The target was the bacterial holo-[acyl-carrier-protein] synthase.

Target sequence: MIIGLGIDIVDIARLEAIYSRFGRRFLEKIFTPRELSVLPDNALSHIAGRFAAKEAAVKALGTGFSRGIGPQDIETLRNENGDPQLHFLQQAALRAQSLGVARGHLSISHERSVAAAVVVLEA

Starting nanobody, numbered sequentially along the chain: EVQLVESGGGLVQTGGSLRLSCTASGSLSSIYYMGWYRQVPGTQYELVAGIYDDGTTKYEDSVKGRFTISRDNAKNTLYLQMNSLKPEDTGMYYCAGISESSVTPSWGQGTQVTVSS

Here is the predicted structure of the unmutated complex.
């Protein structure tokens, strides 16, 4: 049974402008240390996709970034097949448990100017 | 699938100490993040402490300096050392772990901690 759905779209040029001004401090507010350790060298499109994924995930939880749920509570790492895998940590884990989330699906797509992410949560 | 079993709860006086253990049925190396959560009667669940497979830790502010989380991968065991216990630490304590293939943690059944005045 589907219990949550979220979509988000990120403008890559706008993200680039933020990243150019704030650098690693921007990334450290959004990504966990584990996520930062696997970033590719020319990572802007990757960063945009993963940021969109975190926004989509909290929309699917029905909270947004509220009630103690921050971007670092949503982790997106690659699984053994190389596909992005969604993990709810800390306060997001508690929200997901309260909703009865058993499985999560994440898809990320990129074009030259945007990144998009969709999250579906099932009981 | 990993099963988690908590132990070490009990009744203790204010200022006392307890050590909680959480033993995994599978290898802890497949679980990259583990944590202790608690539910104080009449409240929502809250994070107490968490630890990644690389040893990085996080603590809820009210327990910082009093509680220490650690993991022993060789023994497939997660620990929570609780010192300087207060009555507000009373609650059911749950061990939770998340594998790379799971969206949400696996949860233990809990162990009761009661701190008397």

All structures and outcomes here were computed, by predicting each complex and assessing its interface, and none was measured.

The first variant, with leucine, valine and serine in place of the binder's Tyr33, Glu100 and Val103, was a poorer predicted binder than the start. Tyr33 had packed on the target's Leu89, Glu100 had formed a salt bridge with its Arg34, and Val103 had rested against its Leu86, Phe88, Arg103 and Gly104. The variant could not be placed reliably, and no single edit could be blamed.

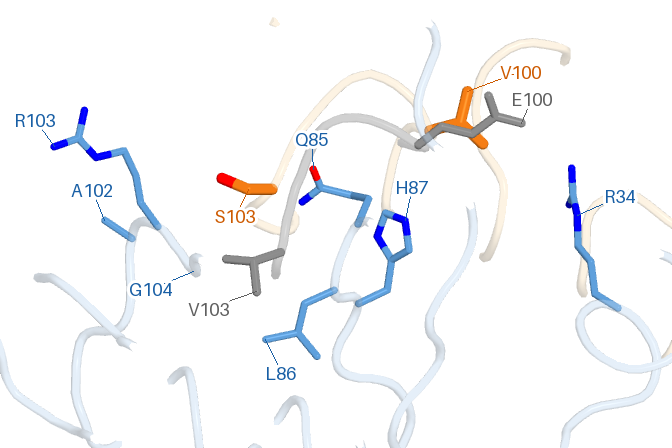
Serine at binder position 103 and valine at 100, laid onto the earlier pose near the target's Arg34, Leu86 and His87, with old side chains gray, new ones orange and target residues blue. Each close-up shows one of several predicted models, with close polar atoms joined by dashes; some don't hold up in repeat predictions, and the text doesn't count them.

Threonine in place of the binder's Val103, in CDR3, came out ahead in the prediction and became the incumbent. It kept valine's packing and the backbone-to-backbone hydrogen bond with the target's Phe88, while adding hydrogen bonds to the backbone of the target's Leu86 and Gly104. Threonine has nearly valine's shape, so it probably filled the same space while its hydroxyl satisfied polar groups on the neighbouring strands.

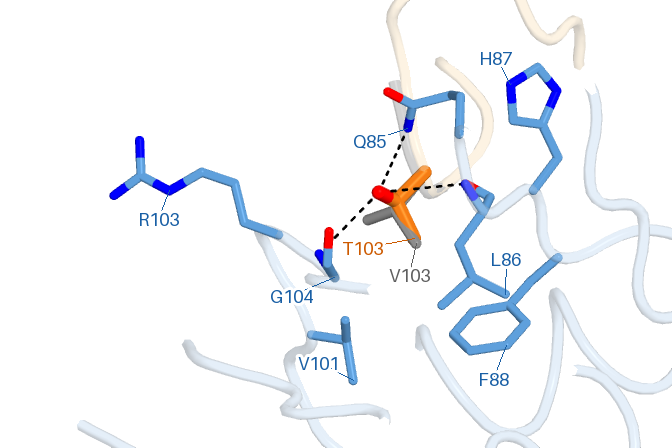
Threonine at binder position 103, with the target's Leu86, Phe88 and Gly104.

Aspartate in place of the binder's Glu100 left the prediction about level. The shorter acid preserved both the salt bridge to the target's Arg34 and the backbone hydrogen bond to its His87. Glutamate stayed.

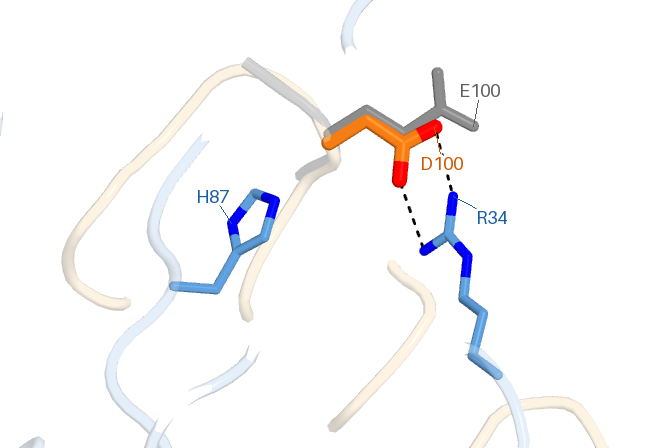
Aspartate at binder position 100, with the target's Arg34 and His87.

Asparagine, alanine and valine in place of the binder's Tyr32, Asp53 and Ser102 made a poorer predicted binder, with no dependable pose. Tyr32 had packed on the target's Arg34, Glu75 and His87, Asp53 had paired with Arg34, and Ser102 had only grazed the surface. Removing a ring and a charge together may have left that patch poorly covered.

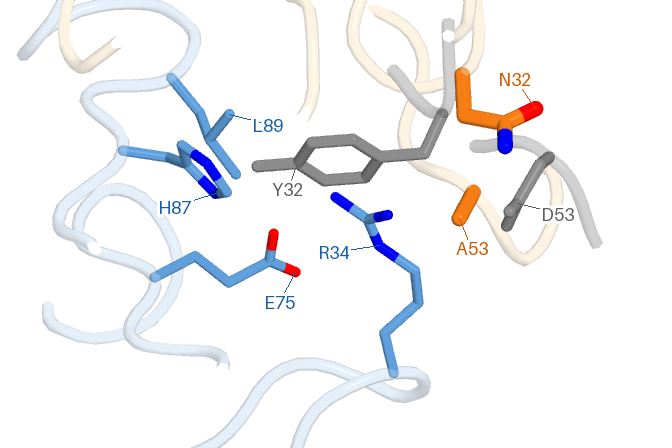
Asparagine at binder position 32 and alanine at 53, with the target's Arg34, Glu75 and His87.

With leucine in place of the binder's Thr104, the variant fell far behind in the prediction. Threonine had packed on the target's Val101. The new pose was too uncertain to interpret, though leucine's longer reach may have been hard to accommodate.

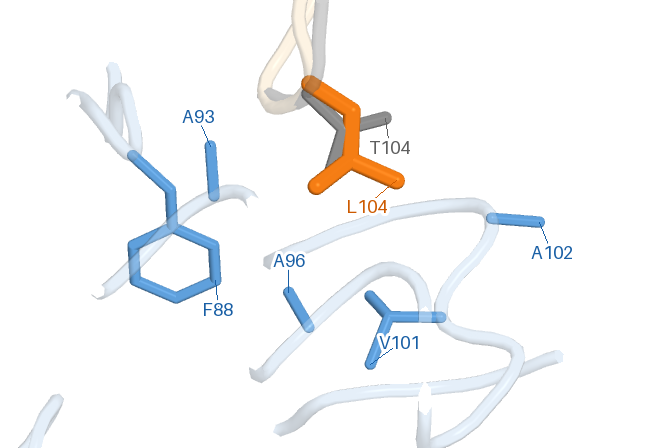
Leucine at binder position 104, with the target's Phe88, Val101 and Ala102.

Isoleucine in place of the binder's Thr103 was a poorer predicted binder. It still packed on the target's Leu86 and Phe88, but could not make threonine's side-chain hydrogen bonds. The binder's Tyr32 also lost a hydrogen bond to the target's His87, and its Thr104 lost touch with the target's Val101. Extra hydrocarbon seemed a poor trade for the hydroxyl.

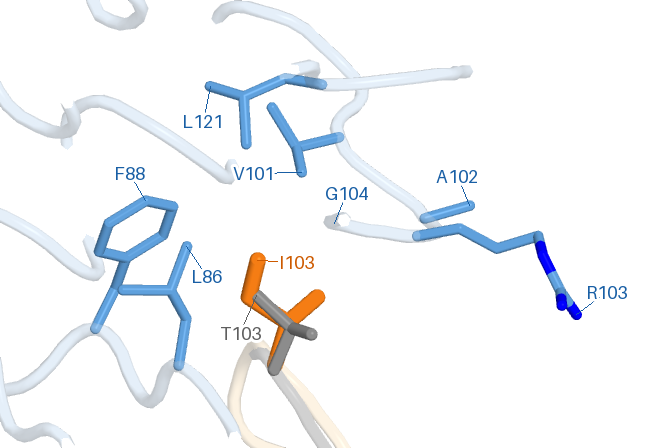
Isoleucine at binder position 103, with the target's Leu86, Phe88 and Val101.

Tryptophan in place of the binder's Tyr32, in CDR1, made no real difference to the prediction and was not kept. The larger ring stayed on the target's Arg34 and His87 and reached its Leu77. That may have offset the loss of tyrosine's hydrogen bonds and of the salt bridge from the binder's Glu100.

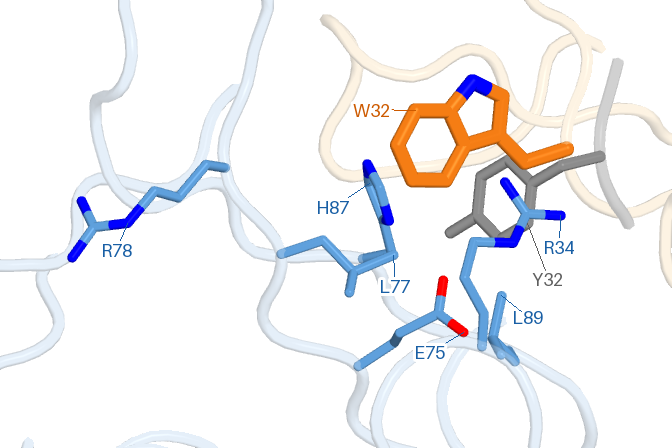
Tryptophan at binder position 32, with the target's Arg34, Leu77 and His87.

Threonine in place of the binder's Ser99 came out about even, leaving the incumbent unchanged. Both residues merely brushed the target's His87, so the added methyl group probably had little to act on.

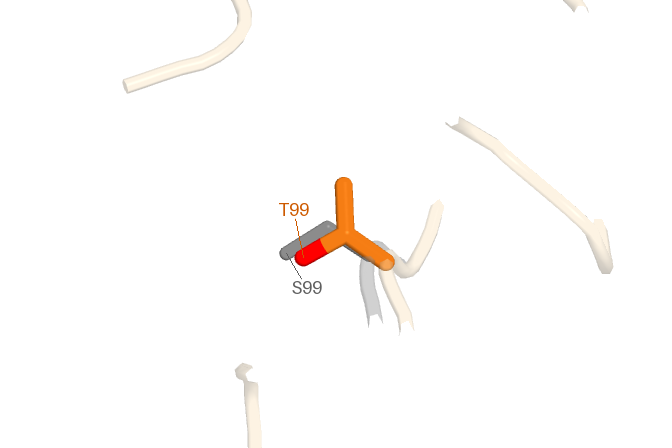
Threonine at binder position 99, with no target residue near enough to be drawn.

A variant with arginine, aspartate and isoleucine in place of the binder's Tyr32, Thr56 and Thr103 was a far poorer predicted binder and had no trustworthy pose. Isoleucine had already been unfavorable alone. The other edits may have added to the cost, by putting a positive charge near the target's Arg34 and a negative one where Thr56 had packed on the target's Pro33.

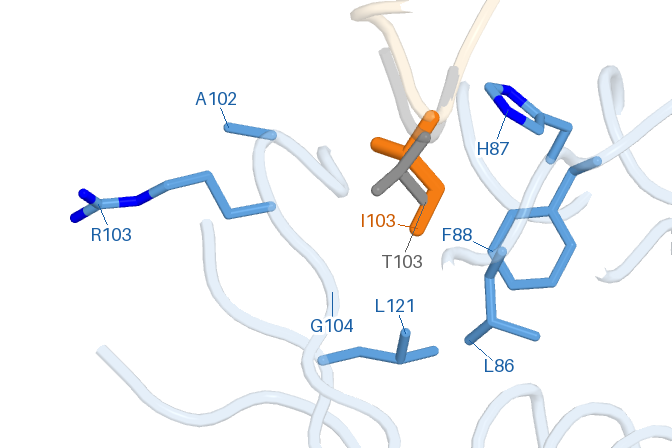
Isoleucine at binder position 103, with the target's Leu86, Phe88 and Gly104.

Tryptophan, isoleucine and aspartate in place of the binder's Asp53, Thr56 and Thr103 came out far behind in the prediction. No reliable pose emerged. The edits removed an acidic partner of the target's Arg34 and put a charge into threonine's closely packed site. Burying a carboxylate is usually costly, but that effect was not isolated.

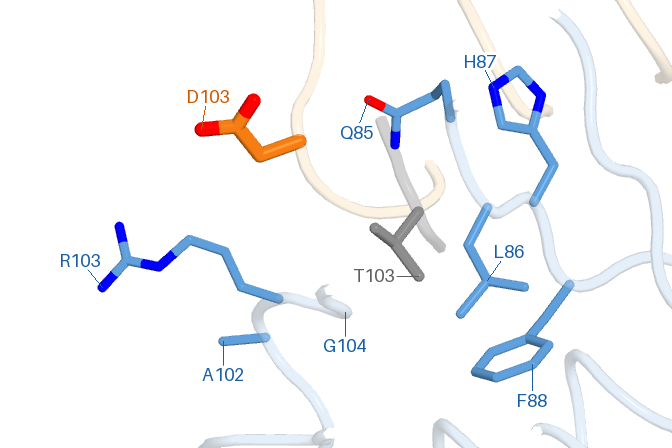
Aspartate at binder position 103, laid onto the earlier pose by the target's Leu86, Phe88 and Gly104.

Tyrosine in place of the binder's Thr103 gave a far poorer predicted binder, whose position on the target was uncertain. Tyrosine also has a hydroxyl, but carries it at the end of a ring that was probably too bulky for this site.

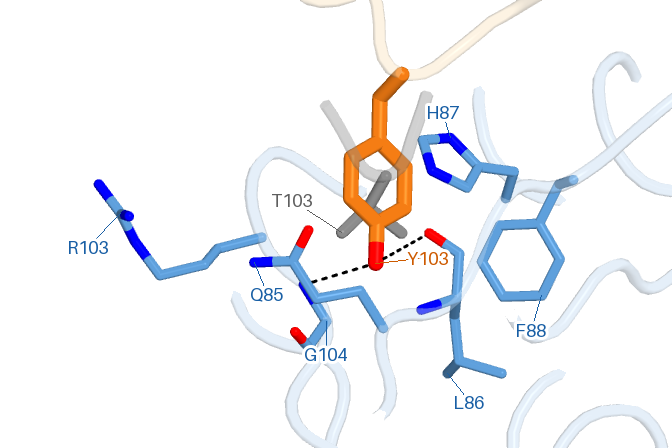
Tyrosine at binder position 103, with the target's Leu86, Phe88 and Arg103.

Alanine in place of the binder's Thr103 landed far behind in the prediction, also without a credible pose. A lone methyl group offers neither threonine's hydroxyl nor its branched shape. Taken with tyrosine and isoleucine, this suggested a site with a narrow tolerance for size.

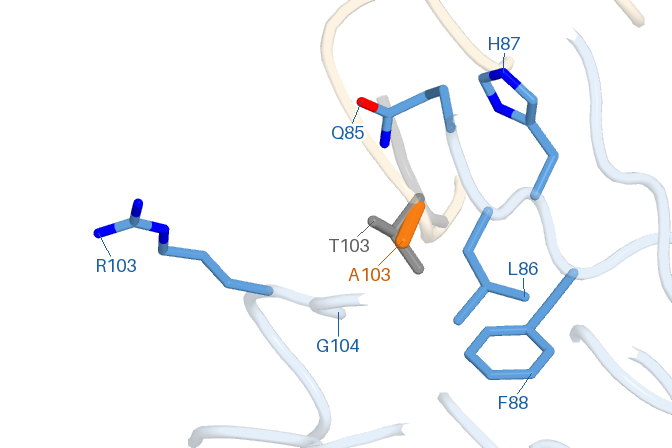
Alanine at binder position 103, with the target's Leu86, Phe88 and Gly104.

Phenylalanine in place of the binder's Tyr32 was a better predicted binder and became the incumbent. The ring gave up its hydrogen bonds to the target's Glu75 and His87, but still packed on both and on Arg34, and now touched Leu89. The binder's Lys58 stopped packing on the target's Gln90. As tryptophan had also been tolerated, aromatic packing seemed to matter more here than the hydroxyl.

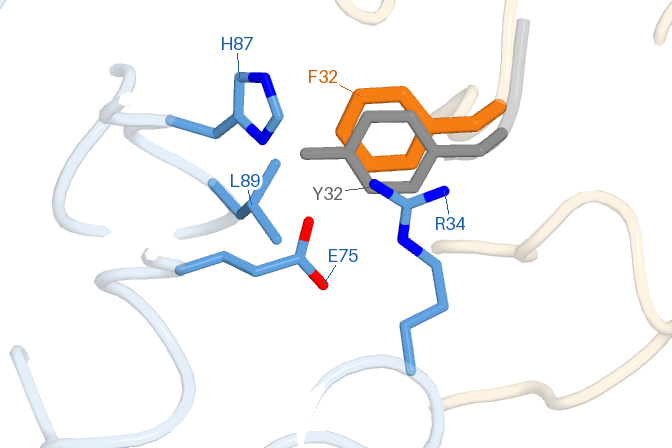
Phenylalanine at binder position 32, with the target's Arg34, Glu75, His87 and Leu89.

Tyrosine, valine and phenylalanine in place of the binder's Asp54, Thr104 and Pro105 came out ahead in the prediction, and all were carried forward. Asp54, in CDR2, had hardly met the target's Pro33, whereas tyrosine packed on its Arg34. Valine kept the target's Val101 and added Ala102, perhaps fitting where leucine had not because it matches threonine's shape. Phenylalanine extended proline's contact with the target's Ala93 to Leu89. The binder's Tyr33 and Tyr52 left Leu89, and Tyr33 gained a hydrogen bond to the target's Gln90, among other shifts in polar contacts. Broader packing plausibly helped, but the credit could not be divided.

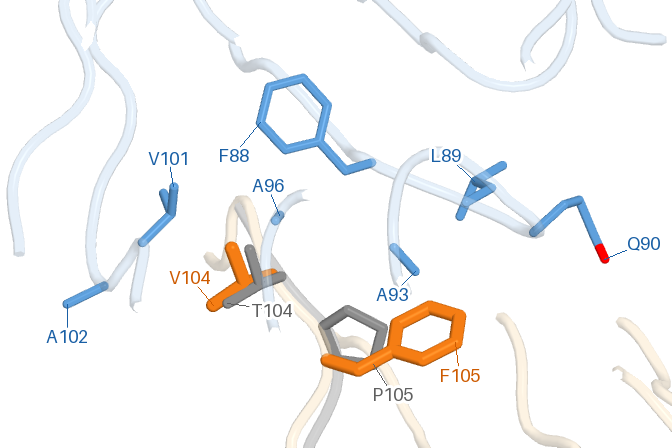
Valine at binder position 104 and phenylalanine at 105, with the target's Leu89, Ala93, Val101 and Ala102.

Tryptophan in place of the binder's Phe105 proved a poorer predicted binder. It retained packing on the target's Leu89 and Ala93 and even added a hydrogen bond to the backbone of its Phe88. The contacts did not explain the decline.

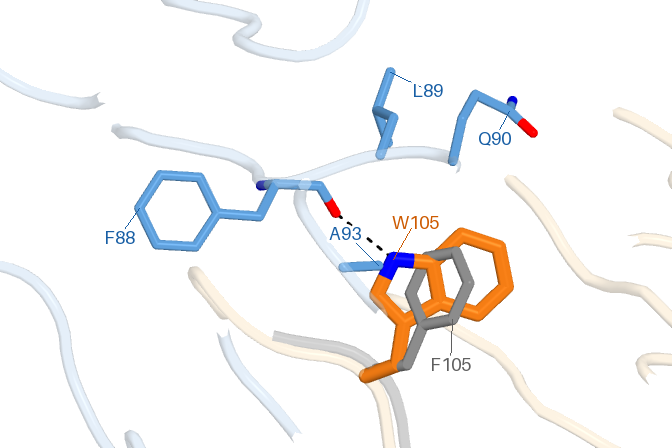
Tryptophan at binder position 105, with the target's Phe88, Leu89 and Ala93.

Threonine and tyrosine in place of the binder's Ser101 and Phe105 came out ahead in the prediction, and both were kept. Position 101 only skimmed the target's Gln85 before and after. Tyrosine preserved the ring's packing and hydrogen-bonded to the backbone of the target's Gln90, while the binder's Tyr37 gained a hydrogen bond to the same residue. Tyrosine was therefore the likelier contributor, though it was not tried alone.

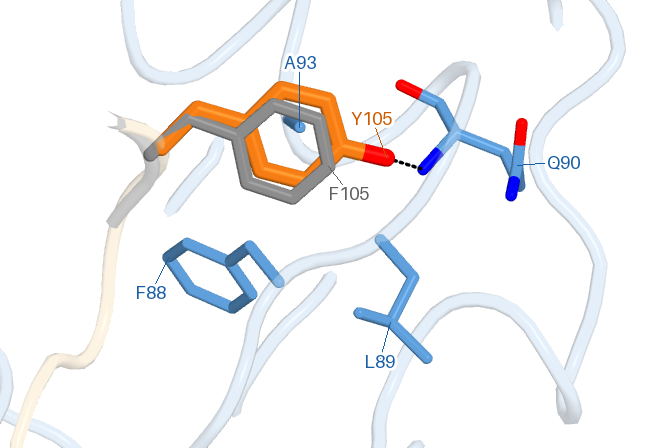
Tyrosine at binder position 105, with the target's Leu89, Gln90 and Ala93.

That variant was the best overall, a far better predicted binder than the start, with a confidently modelled interface. It differed from the start by Phe32, Tyr54, Thr101, Thr103, Val104 and Tyr105.

Final sequence: EVQLVESGGGLVQTGGSLRLSCTASGSLSSIFYMGWYRQVPGTQYELVAGIYDYGTTKYEDSVKGRFTISRDNAKNTLYLQMNSLKPEDTGMYYCAGISETSTVYSWGQGTQVTVSS

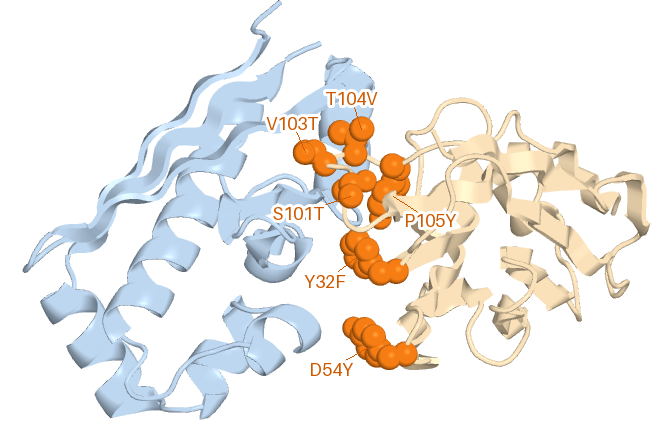
The whole final complex, with the target pale blue, the binder pale orange and the side chains that differ from the start as orange spheres.

For this target, the predictions favored a CDR3 lying along the strand from Leu86 to Phe88, anchored by threonine at binder position 103, which combined compact packing with hydrogen bonds to the target's backbone. Beside it, the best design used valine at binder position 104 against the target's Val101 and Ala102, and tyrosine at 105 against its Leu89, Gln90 and Ala93. Around the target's Arg34, the predictions favored phenylalanine at binder position 32, accepted either acid at 100, and supported tyrosine at 54 as part of a combined edit. The binder's Ile98 covered the target's His87 and Leu89, and its framework residues Tyr37, Tyr45 and Trp107 covered the target's Leu94, although none was varied.

The edits to avoid, by these predictions, were alanine, isoleucine or tyrosine at binder position 103, leucine at 104 and tryptophan at 105. Along this loop, a closely fitting side chain appeared to count for more than added bulk, and an extra hydrogen bond alone was no guarantee of a gain.